The target is guanine deaminase from Streptococcus.

Target sequence: MDNEYMQKAIEEAYEGIKKGDGGPFGAVVVKDGKIIASGHNMVLAHHDPTAHGEVTAIRAACQMLSTYDLSGTSLFTTGEPCPMCLAACLWANIDKVYYGCTIADNAMIGFRDQRFDELMGGRKNLPEDYLVQLGHDDCLKLFKDYQNMQHNLY

Starting minibinder sequence: RPLTDAERETVMDLANEILVELKGDFQREALRVLLQAVQAVRAHGQPERRFGAVRERIRELKREQRAAQ

Predicted structure:
Amino acid sequence: MDNEYMQKAIEEAYEGIKKGDGGPFGAVVVKDGKIIASGHNMVLAHHDPTAHGEVTAIRAACQMLSTYDLSGTSLFTTGEPCPMCLAACLWANIDKVYYGCTIADNAMIGFRDQRFDELMGGRKNLPEDYLVQLGHDDCLKLFKDYQNMQHNLY
Amino acid sequence: RPLTDAERETVMDLANEILVELKGDFQREALRVLLQAVQAVRAHGQPERRFGAVRERIRELKREQRAAQ
Repeated sequence: MDNEYMQKAIEEAYEGIKKGDGGPFGAVVVKDGKIIASGHNMVLAHHDPTAHGEVTAIRAACQMLSTYDLSGTSLFTTGEPCPMCLAACLWANIDKVYYGCTIADNAMIGFRDQRFDELMGGRKNLPEDYLVQLGHDDCLKLFKDYQNMQHNLY
Repeated sequence: RPLTDAERETVMDLANEILVELKGDFQREALRVLLQAVQAVRAHGQPERRFGAVRERIRELKREQRAAQ
């Protein structure tokens, strides 16, 4: 995948897992062709179960622009947003979300997003083109690297 | 006070430059300085001076990053 925005989200994720901040989840917020905020999973570093990559990036964008309204932006994230993060995107009025790995990919490396999505009734009412897959192969490599880091640390 | 549209455009341009061109601790420091400037502009105005200082700080951090490579 050659999309620069997803590549930046992947870089954010690698920084996070290298530092032990959380899982392999990075995100960037883009407006008018500009990356205006980034973030990665900080769940372990901040002891905060809501500090996902998407939430962290949304908070950074909103603080920097002094607004709660991110209309006109897109979010690029390495893993398909869980129900919490999807709602955060909707609350922020983000226009479109691009993701690499699927919720099934998240589940295969040990994250519980799929179960939560099922409990909440799934995504059947979400606009058809709101979530768009992009860069799956590059994001899957990130997930495999994360998984190998933990196995190799025995 | 809220930022004007012109001020927000400036903030987005500076944020983009920081996020694309700086890494690691250099990036974190530049973002910290930008956020402080945003807060100061909202409280006290003077966007040209305050965002000008951010640009100077970004230039310094870019030089430091190159020297550290």

All structures and binding outcomes here are computed predictions, and none has been measured in an experiment.

What happens to binding when the binder carries Leu35Arg? It is predicted to improve. On helix 2, leucine rests against the target's Gln63 and Met64, whereas arginine keeps only Met64. Elsewhere, binder Arg8 loses a hydrogen bond to target Ser66, and binder Glu9 moves away from the like charge of target Asp32. These mixed changes do not clearly explain the gain. The variant becomes the parent, the design on which further replacements are made.

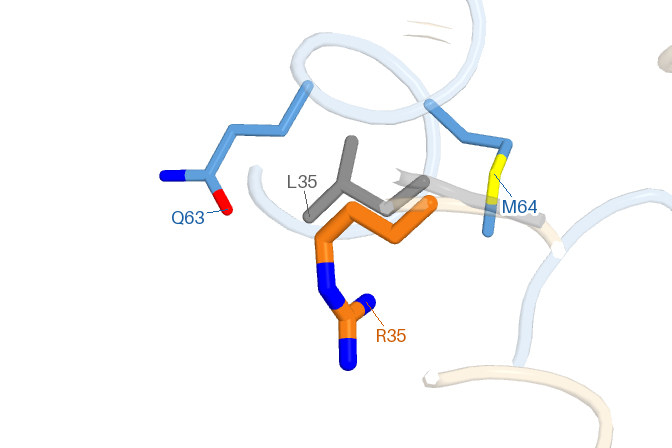
Leu35Arg beside target Gln63 and Met64, with the old side chain gray, the new one orange and target residues blue. In every panel, a dashed line is a polar contact in that particular model; only those that persist from model to model count as bonds in the text.

Would Arg35Val with Arg42Glu be a step backward? Yes, predicted binding worsens greatly. Valine touches target Gln63 instead of Met64, and Glu42, further along helix 2, hydrogen-bonds to target Ser66, where arginine had packed. Binder Glu9 also returns toward target Asp32. The shift toward negative charge may hurt, but this trial cannot separate the two replacements.

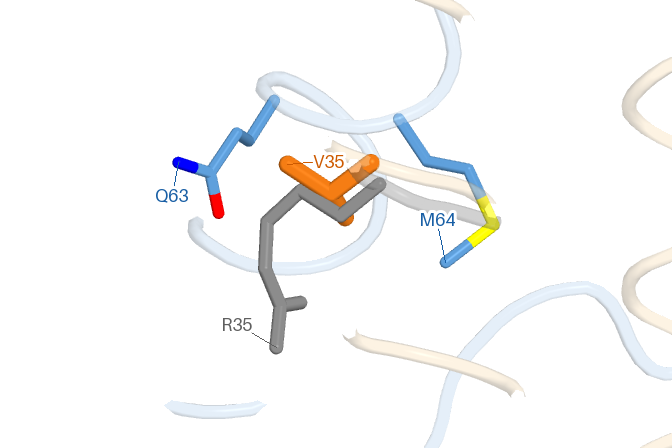
Arg35Val beside target Gln63 and Met64.

Does Leu19Gly with Arg28Gln tend to improve or spoil binding? It is expected to spoil it badly, leaving no reliable bound arrangement. In the parent, Leu19 on helix 1 covers target Ile35, Ile36 and Ala37, while Arg28 on helix 2 pairs with target Glu15. Glycine offers no side chain and glutamine no charge, so both interactions plausibly suffer.

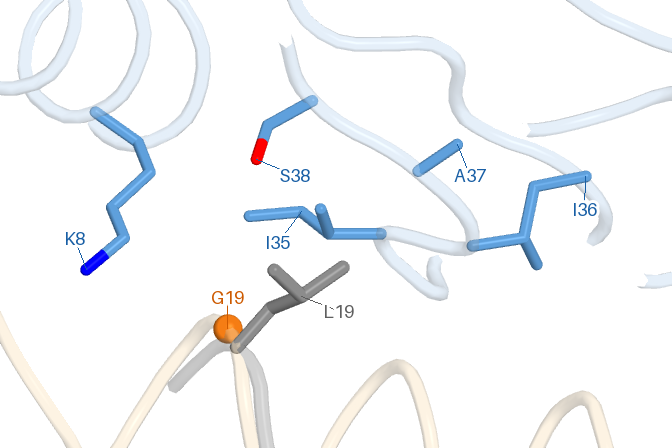
Leu19Gly beside target Lys8 and Ile35 through Ser38.

Do Leu19Thr and Arg35Ile make this a better binder? No, a far worse one in the prediction, with its placement on the target uncertain. Threonine is smaller and more polar than leucine and may cover the target strand poorly. Both new residues also branch close to the backbone, which can be awkward in a helix.

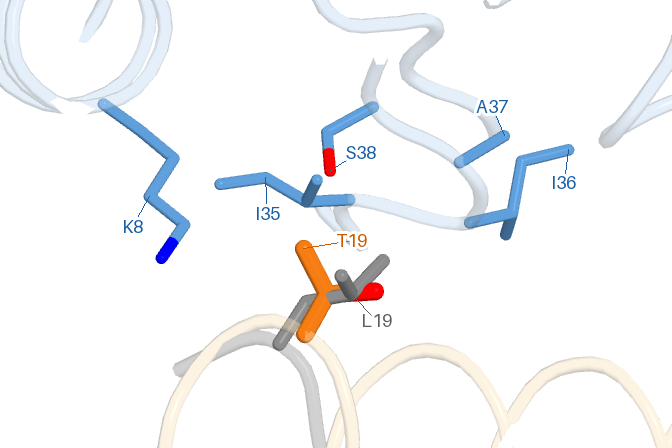
Leu19Thr beside target Lys8 and Ile35 through Ser38.

Could you say whether Gln27Arg is a favourable change? It is predicted to be about neutral, so the parent stays. Glutamine on helix 2 only grazes target Glu12 and Ser38. Arginine forms a salt bridge with Glu12 but also approaches the target's positive Lys8, so attraction and repulsion may cancel.

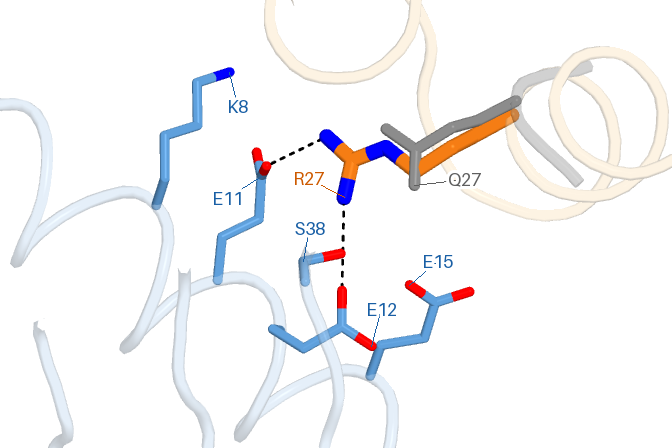
Gln27Arg beside target Lys8, Glu11, Glu12, Glu15 and Ser38.

Relative to the parent, is the variant with Val20Phe and Val38Met tighter or looser? Much looser, by prediction, and no dependable complex emerges. Both valines lie at the fringe, Val20 on helix 1 near target Lys8 and Ile35, and Val38 on helix 2 near target Met64 and Ser66. Larger side chains may not fit, though such faint contacts cannot settle the cause.

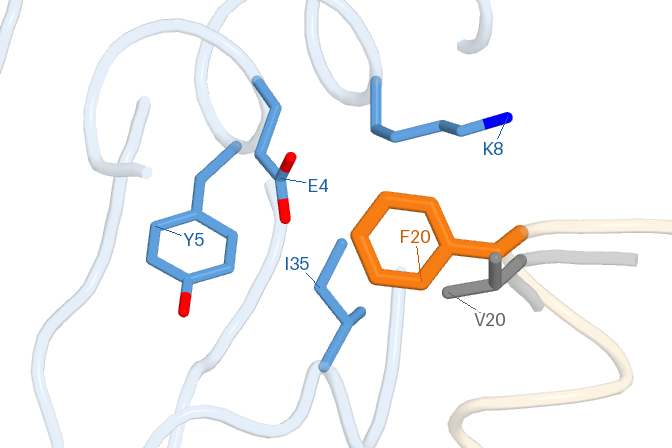
Val20Phe beside target Glu4, Tyr5, Lys8 and Ile35.

What happens when the binder carries Val20Ile and Lys23Ile? Predicted binding deteriorates sharply. Ile20 makes a backbone hydrogen bond to target Lys8, but loop position 23 gives up its salt bridge with target Glu11 and finds no lasting contact in return. Leaving that glutamate unpaired is a plausible cause.

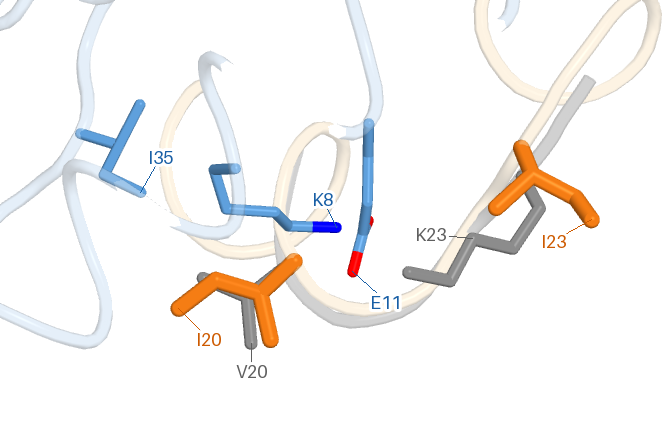
Lys23Ile and Val20Ile beside target Lys8, Glu11 and Ile35.

Would Asn16His with Leu19Tyr be a step backward? No, the prediction is more like standing still, and neither is kept. His16 on helix 1 preserves asparagine's packing against target Lys34 and its hydrogen bonds to the backbone of target Ile35. Tyrosine retains leucine's contacts and adds a hydrogen bond to the backbone of target Ser38. Binder Val11 loses touch with target Leu65, perhaps offsetting that gain.

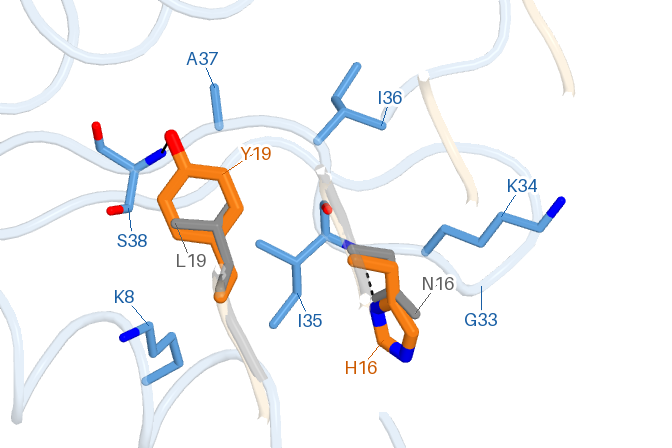
Leu19Tyr and Asn16His beside target Lys8 and Gly33 through Ser38.

Does Val11Ile with Leu19His tend to improve or spoil binding? It is expected to improve it, and this variant becomes the parent. Ile11 on helix 1 keeps valine's partners, target Met64 and Leu65, with a little more hydrocarbon. His19 still lies against target Ile35 and Ala37, gives up Ile36 and hydrogen-bonds to Ser38. Fuller packing, the new bond or both may outweigh binder Met12 losing contact with target Leu65.

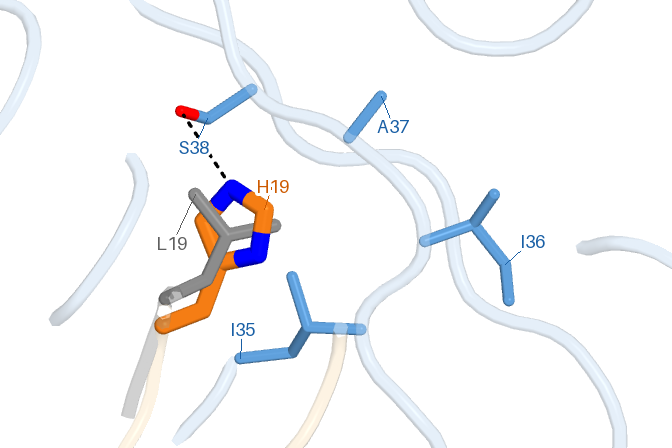
Leu19His beside target Ile35, Ile36, Ala37 and Ser38.

Do Gln27Arg, Arg35Leu and Lys62Ile make this a better binder? Yes, they are predicted to, and all three pass into the new parent. Arg27 now bridges to both Glu11 and Glu12 of the target, though still near its Lys8. The restored Leu35 regains target Gln63 alongside Met64, while position 62 on helix 3 has no steady contact before or after. Gln27Arg alone was neutral and Leu35Arg had helped, so the effects may depend on context.

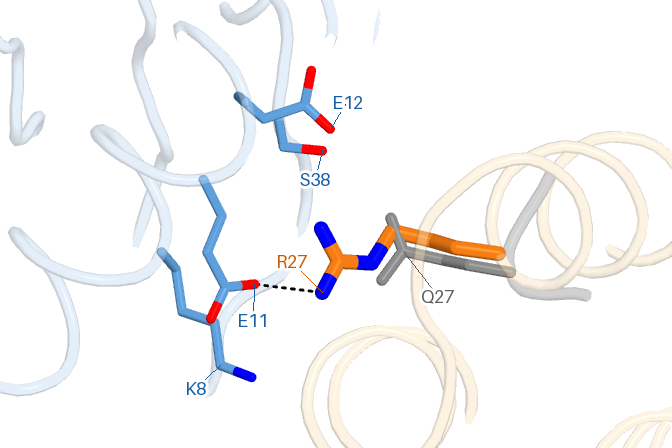
Gln27Arg beside target Lys8, Glu11, Glu12 and Ser38.

Could you say whether Met12Tyr, Asp13Ala and Ala15Trp are favourable together? They are predicted to be strongly unfavourable, and the binder cannot be placed with confidence. On the parent's helix 1, Met12 meets target Lys31 and Ile36, Asp13 pairs with target Lys34, and Ala15 sits against target Ile36. Alanine cannot keep the salt bridge, and two aromatic side chains may crowd the strand.

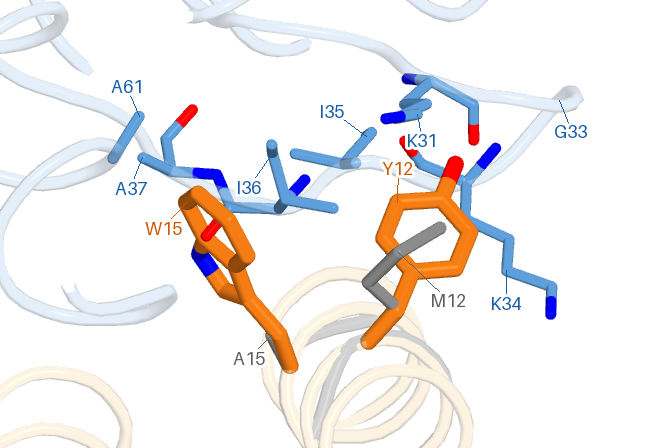
Ala15Trp and Met12Tyr, laid onto the parent's pose, near target Lys31, Lys34, Ile36 and Ala61.

Is the variant with His19Arg, Leu35Met and Arg42Ala tighter or looser than the parent? Far looser, the prediction says, with no trustworthy arrangement to inspect. A long, charged arginine may fit poorly where histidine meets target Ile35, Ala37 and Ser38. The other replacements could disturb helix 2's hold on target Gln63, Met64 and Ser66.

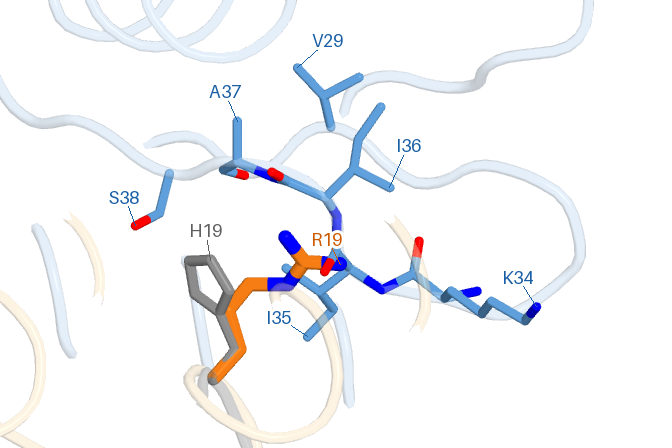
His19Arg, laid onto the parent's pose, near target Val29 and Lys34 through Ser38.

What happens to binding with Glu9Leu, His19Arg and Leu31Phe? It is expected to deteriorate greatly, and again the complex is uncertain. Leucine cannot keep Glu9's salt bridge from helix 1 to target Lys34, and phenylalanine adds bulk where Leu31 on helix 2 only brushes target Met64. His19Arg is shared with the previous trial, making it a suspect, though an unproven one.

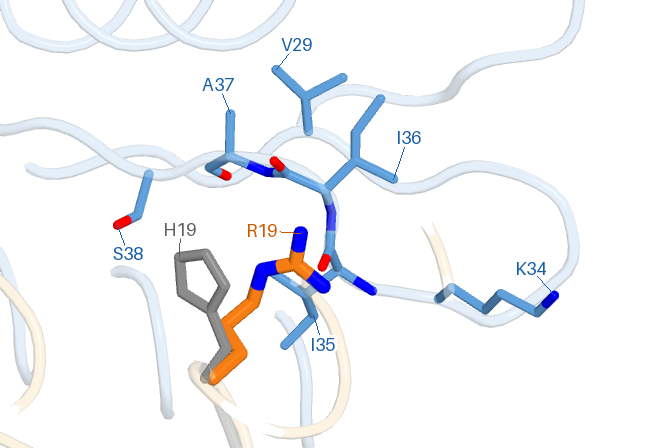
His19Arg, superimposed on the parent's pose, near target Val29 and Lys34 through Ser38.

Would Asn16His, Lys23Ser and Arg27Ala be a step backward? Yes, modelled binding worsens. His16 again preserves asparagine's contacts, and position 23 only skims the target before and after. Alanine at 27 loses the salt bridges to target Glu11 and Glu12, which seems the likeliest cost.

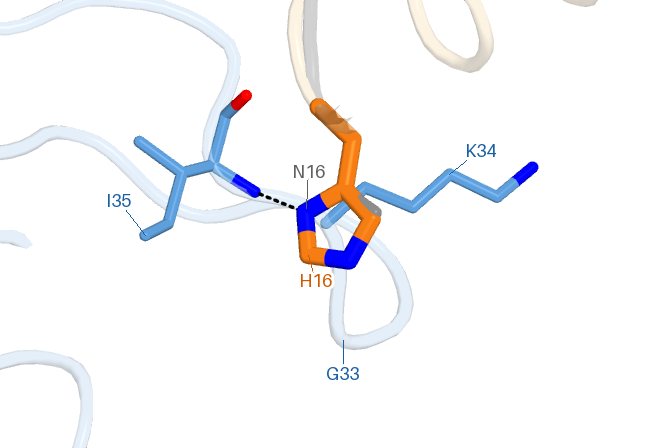
Asn16His beside target Gly33, Lys34 and Ile35.

Does Arg8Tyr with Gly24Arg tend to improve or spoil binding? It is predicted to spoil it severely. Arg8 on helix 1 hydrogen-bonds to the backbone of target Leu65, and the backbone of loop residue Gly24 bonds to target Glu15. Both bonds give way to simple packing, and binder Leu3 and Ile11 lose target Leu65. A new salt bridge from binder Arg27 to Glu15 apparently cannot compensate.

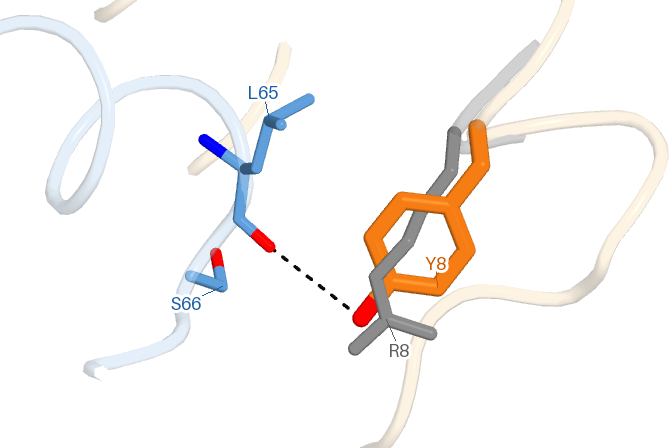
Arg8Tyr beside target Leu65 and Ser66.

Does Leu34Glu make this a better binder? No, it is computed to be a much worse one. This helix 2 position touches target Met64 with either side chain. Glutamate, however, brings a charge against a nonpolar methionine, and probably pays for shedding water without gaining a partner.

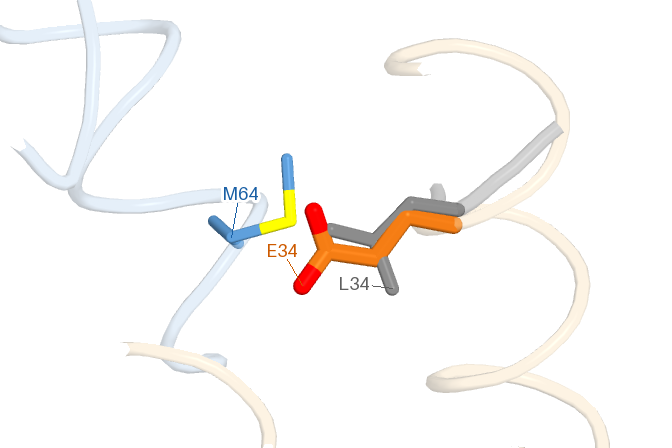
Leu34Glu beside target Met64.

Is the variant with Met12Tyr, Asn16Gln and Leu35Arg tighter or looser than the parent? It is predicted to be far looser. Tyr12 keeps target Lys31 and Ile36 and adds Leu65, Gln16 keeps asparagine's contacts, and binder Arg35 and Arg42 gain hydrogen bonds to target Gln63 and Ser66, respectively. The contacts do not explain the loss.

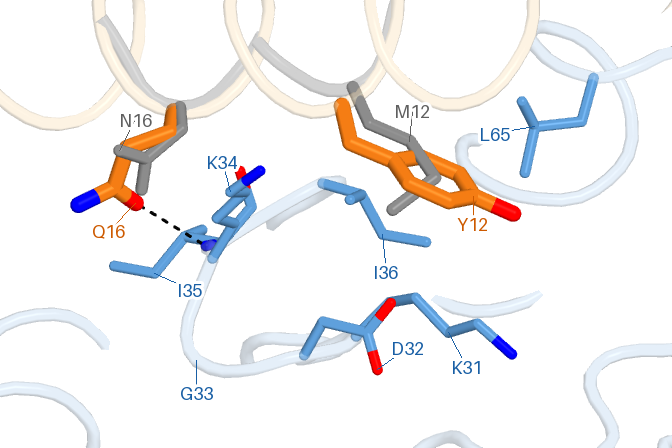
Met12Tyr and Asn16Gln beside target Lys31 through Ile36 and Leu65.

Could you say whether Asn16Lys is favourable? It is predicted to be very unfavourable, with no convincing bound position. Asparagine lies against target Lys34 and hydrogen-bonds to the backbone of target Ile35. Lysine would put one positive charge beside another and is probably too long to keep the side chain's bond.

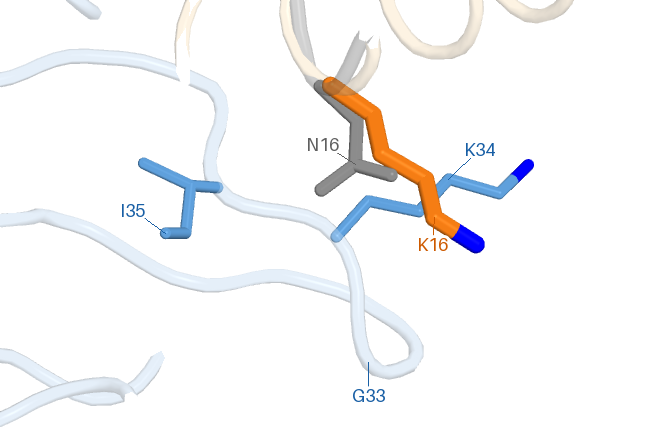
Asn16Lys, laid onto the parent's pose, near target Gly33, Lys34 and Ile35.

The best design overall carries Val11Ile, Leu19His, Gln27Arg and Lys62Ile. It is predicted to bind far better than the start, with a confidently modelled interface.

Final sequence: RPLTDAERETIMDLANEIHVELKGDFRREALRVLLQAVQAVRAHGQPERRFGAVRERIRELIREQRAAQ

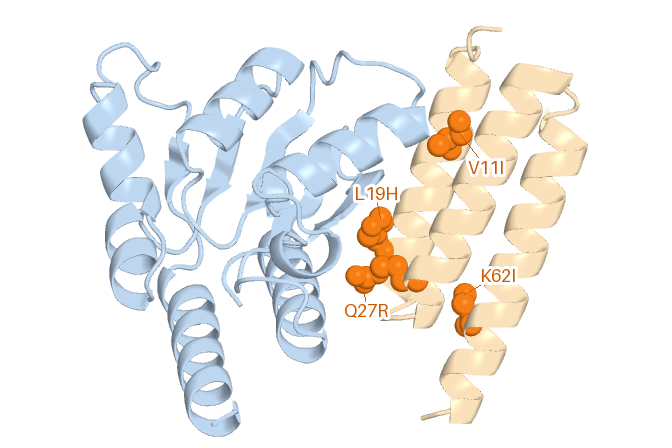
The final complex, with the target pale blue, the binder pale orange and side chains that differ from the start as orange spheres.

So what does this target want from a binder? Along its strand from Lys34 to Ser38, the predictions favour a compact, neutral hydrogen-bonding residue at binder position 16 and a side chain at 19 that packs well, such as histidine. The best design supports these with Met12, a small Ala15, and acidic Glu9 and Asp13 facing target Lys34. Around target Met64 and Leu65, the predictions favour nonpolar residues at binder positions 11 and 34, with Arg8 bonding to the target backbone, while position 35 accepts leucine or arginine depending on context. Target Glu11, Glu12 and Glu15 are best met by positive side chains, here binder Arg27 and Arg28, and by the backbone of binder Gly24.

The clearest things to avoid, each tested alone, are glutamate at binder position 34 and lysine at 16. Combined replacements also argue, less directly, against glycine, threonine or arginine at 19, aromatic bulk at 12 and 15, and leaving target Glu11 without a positive partner.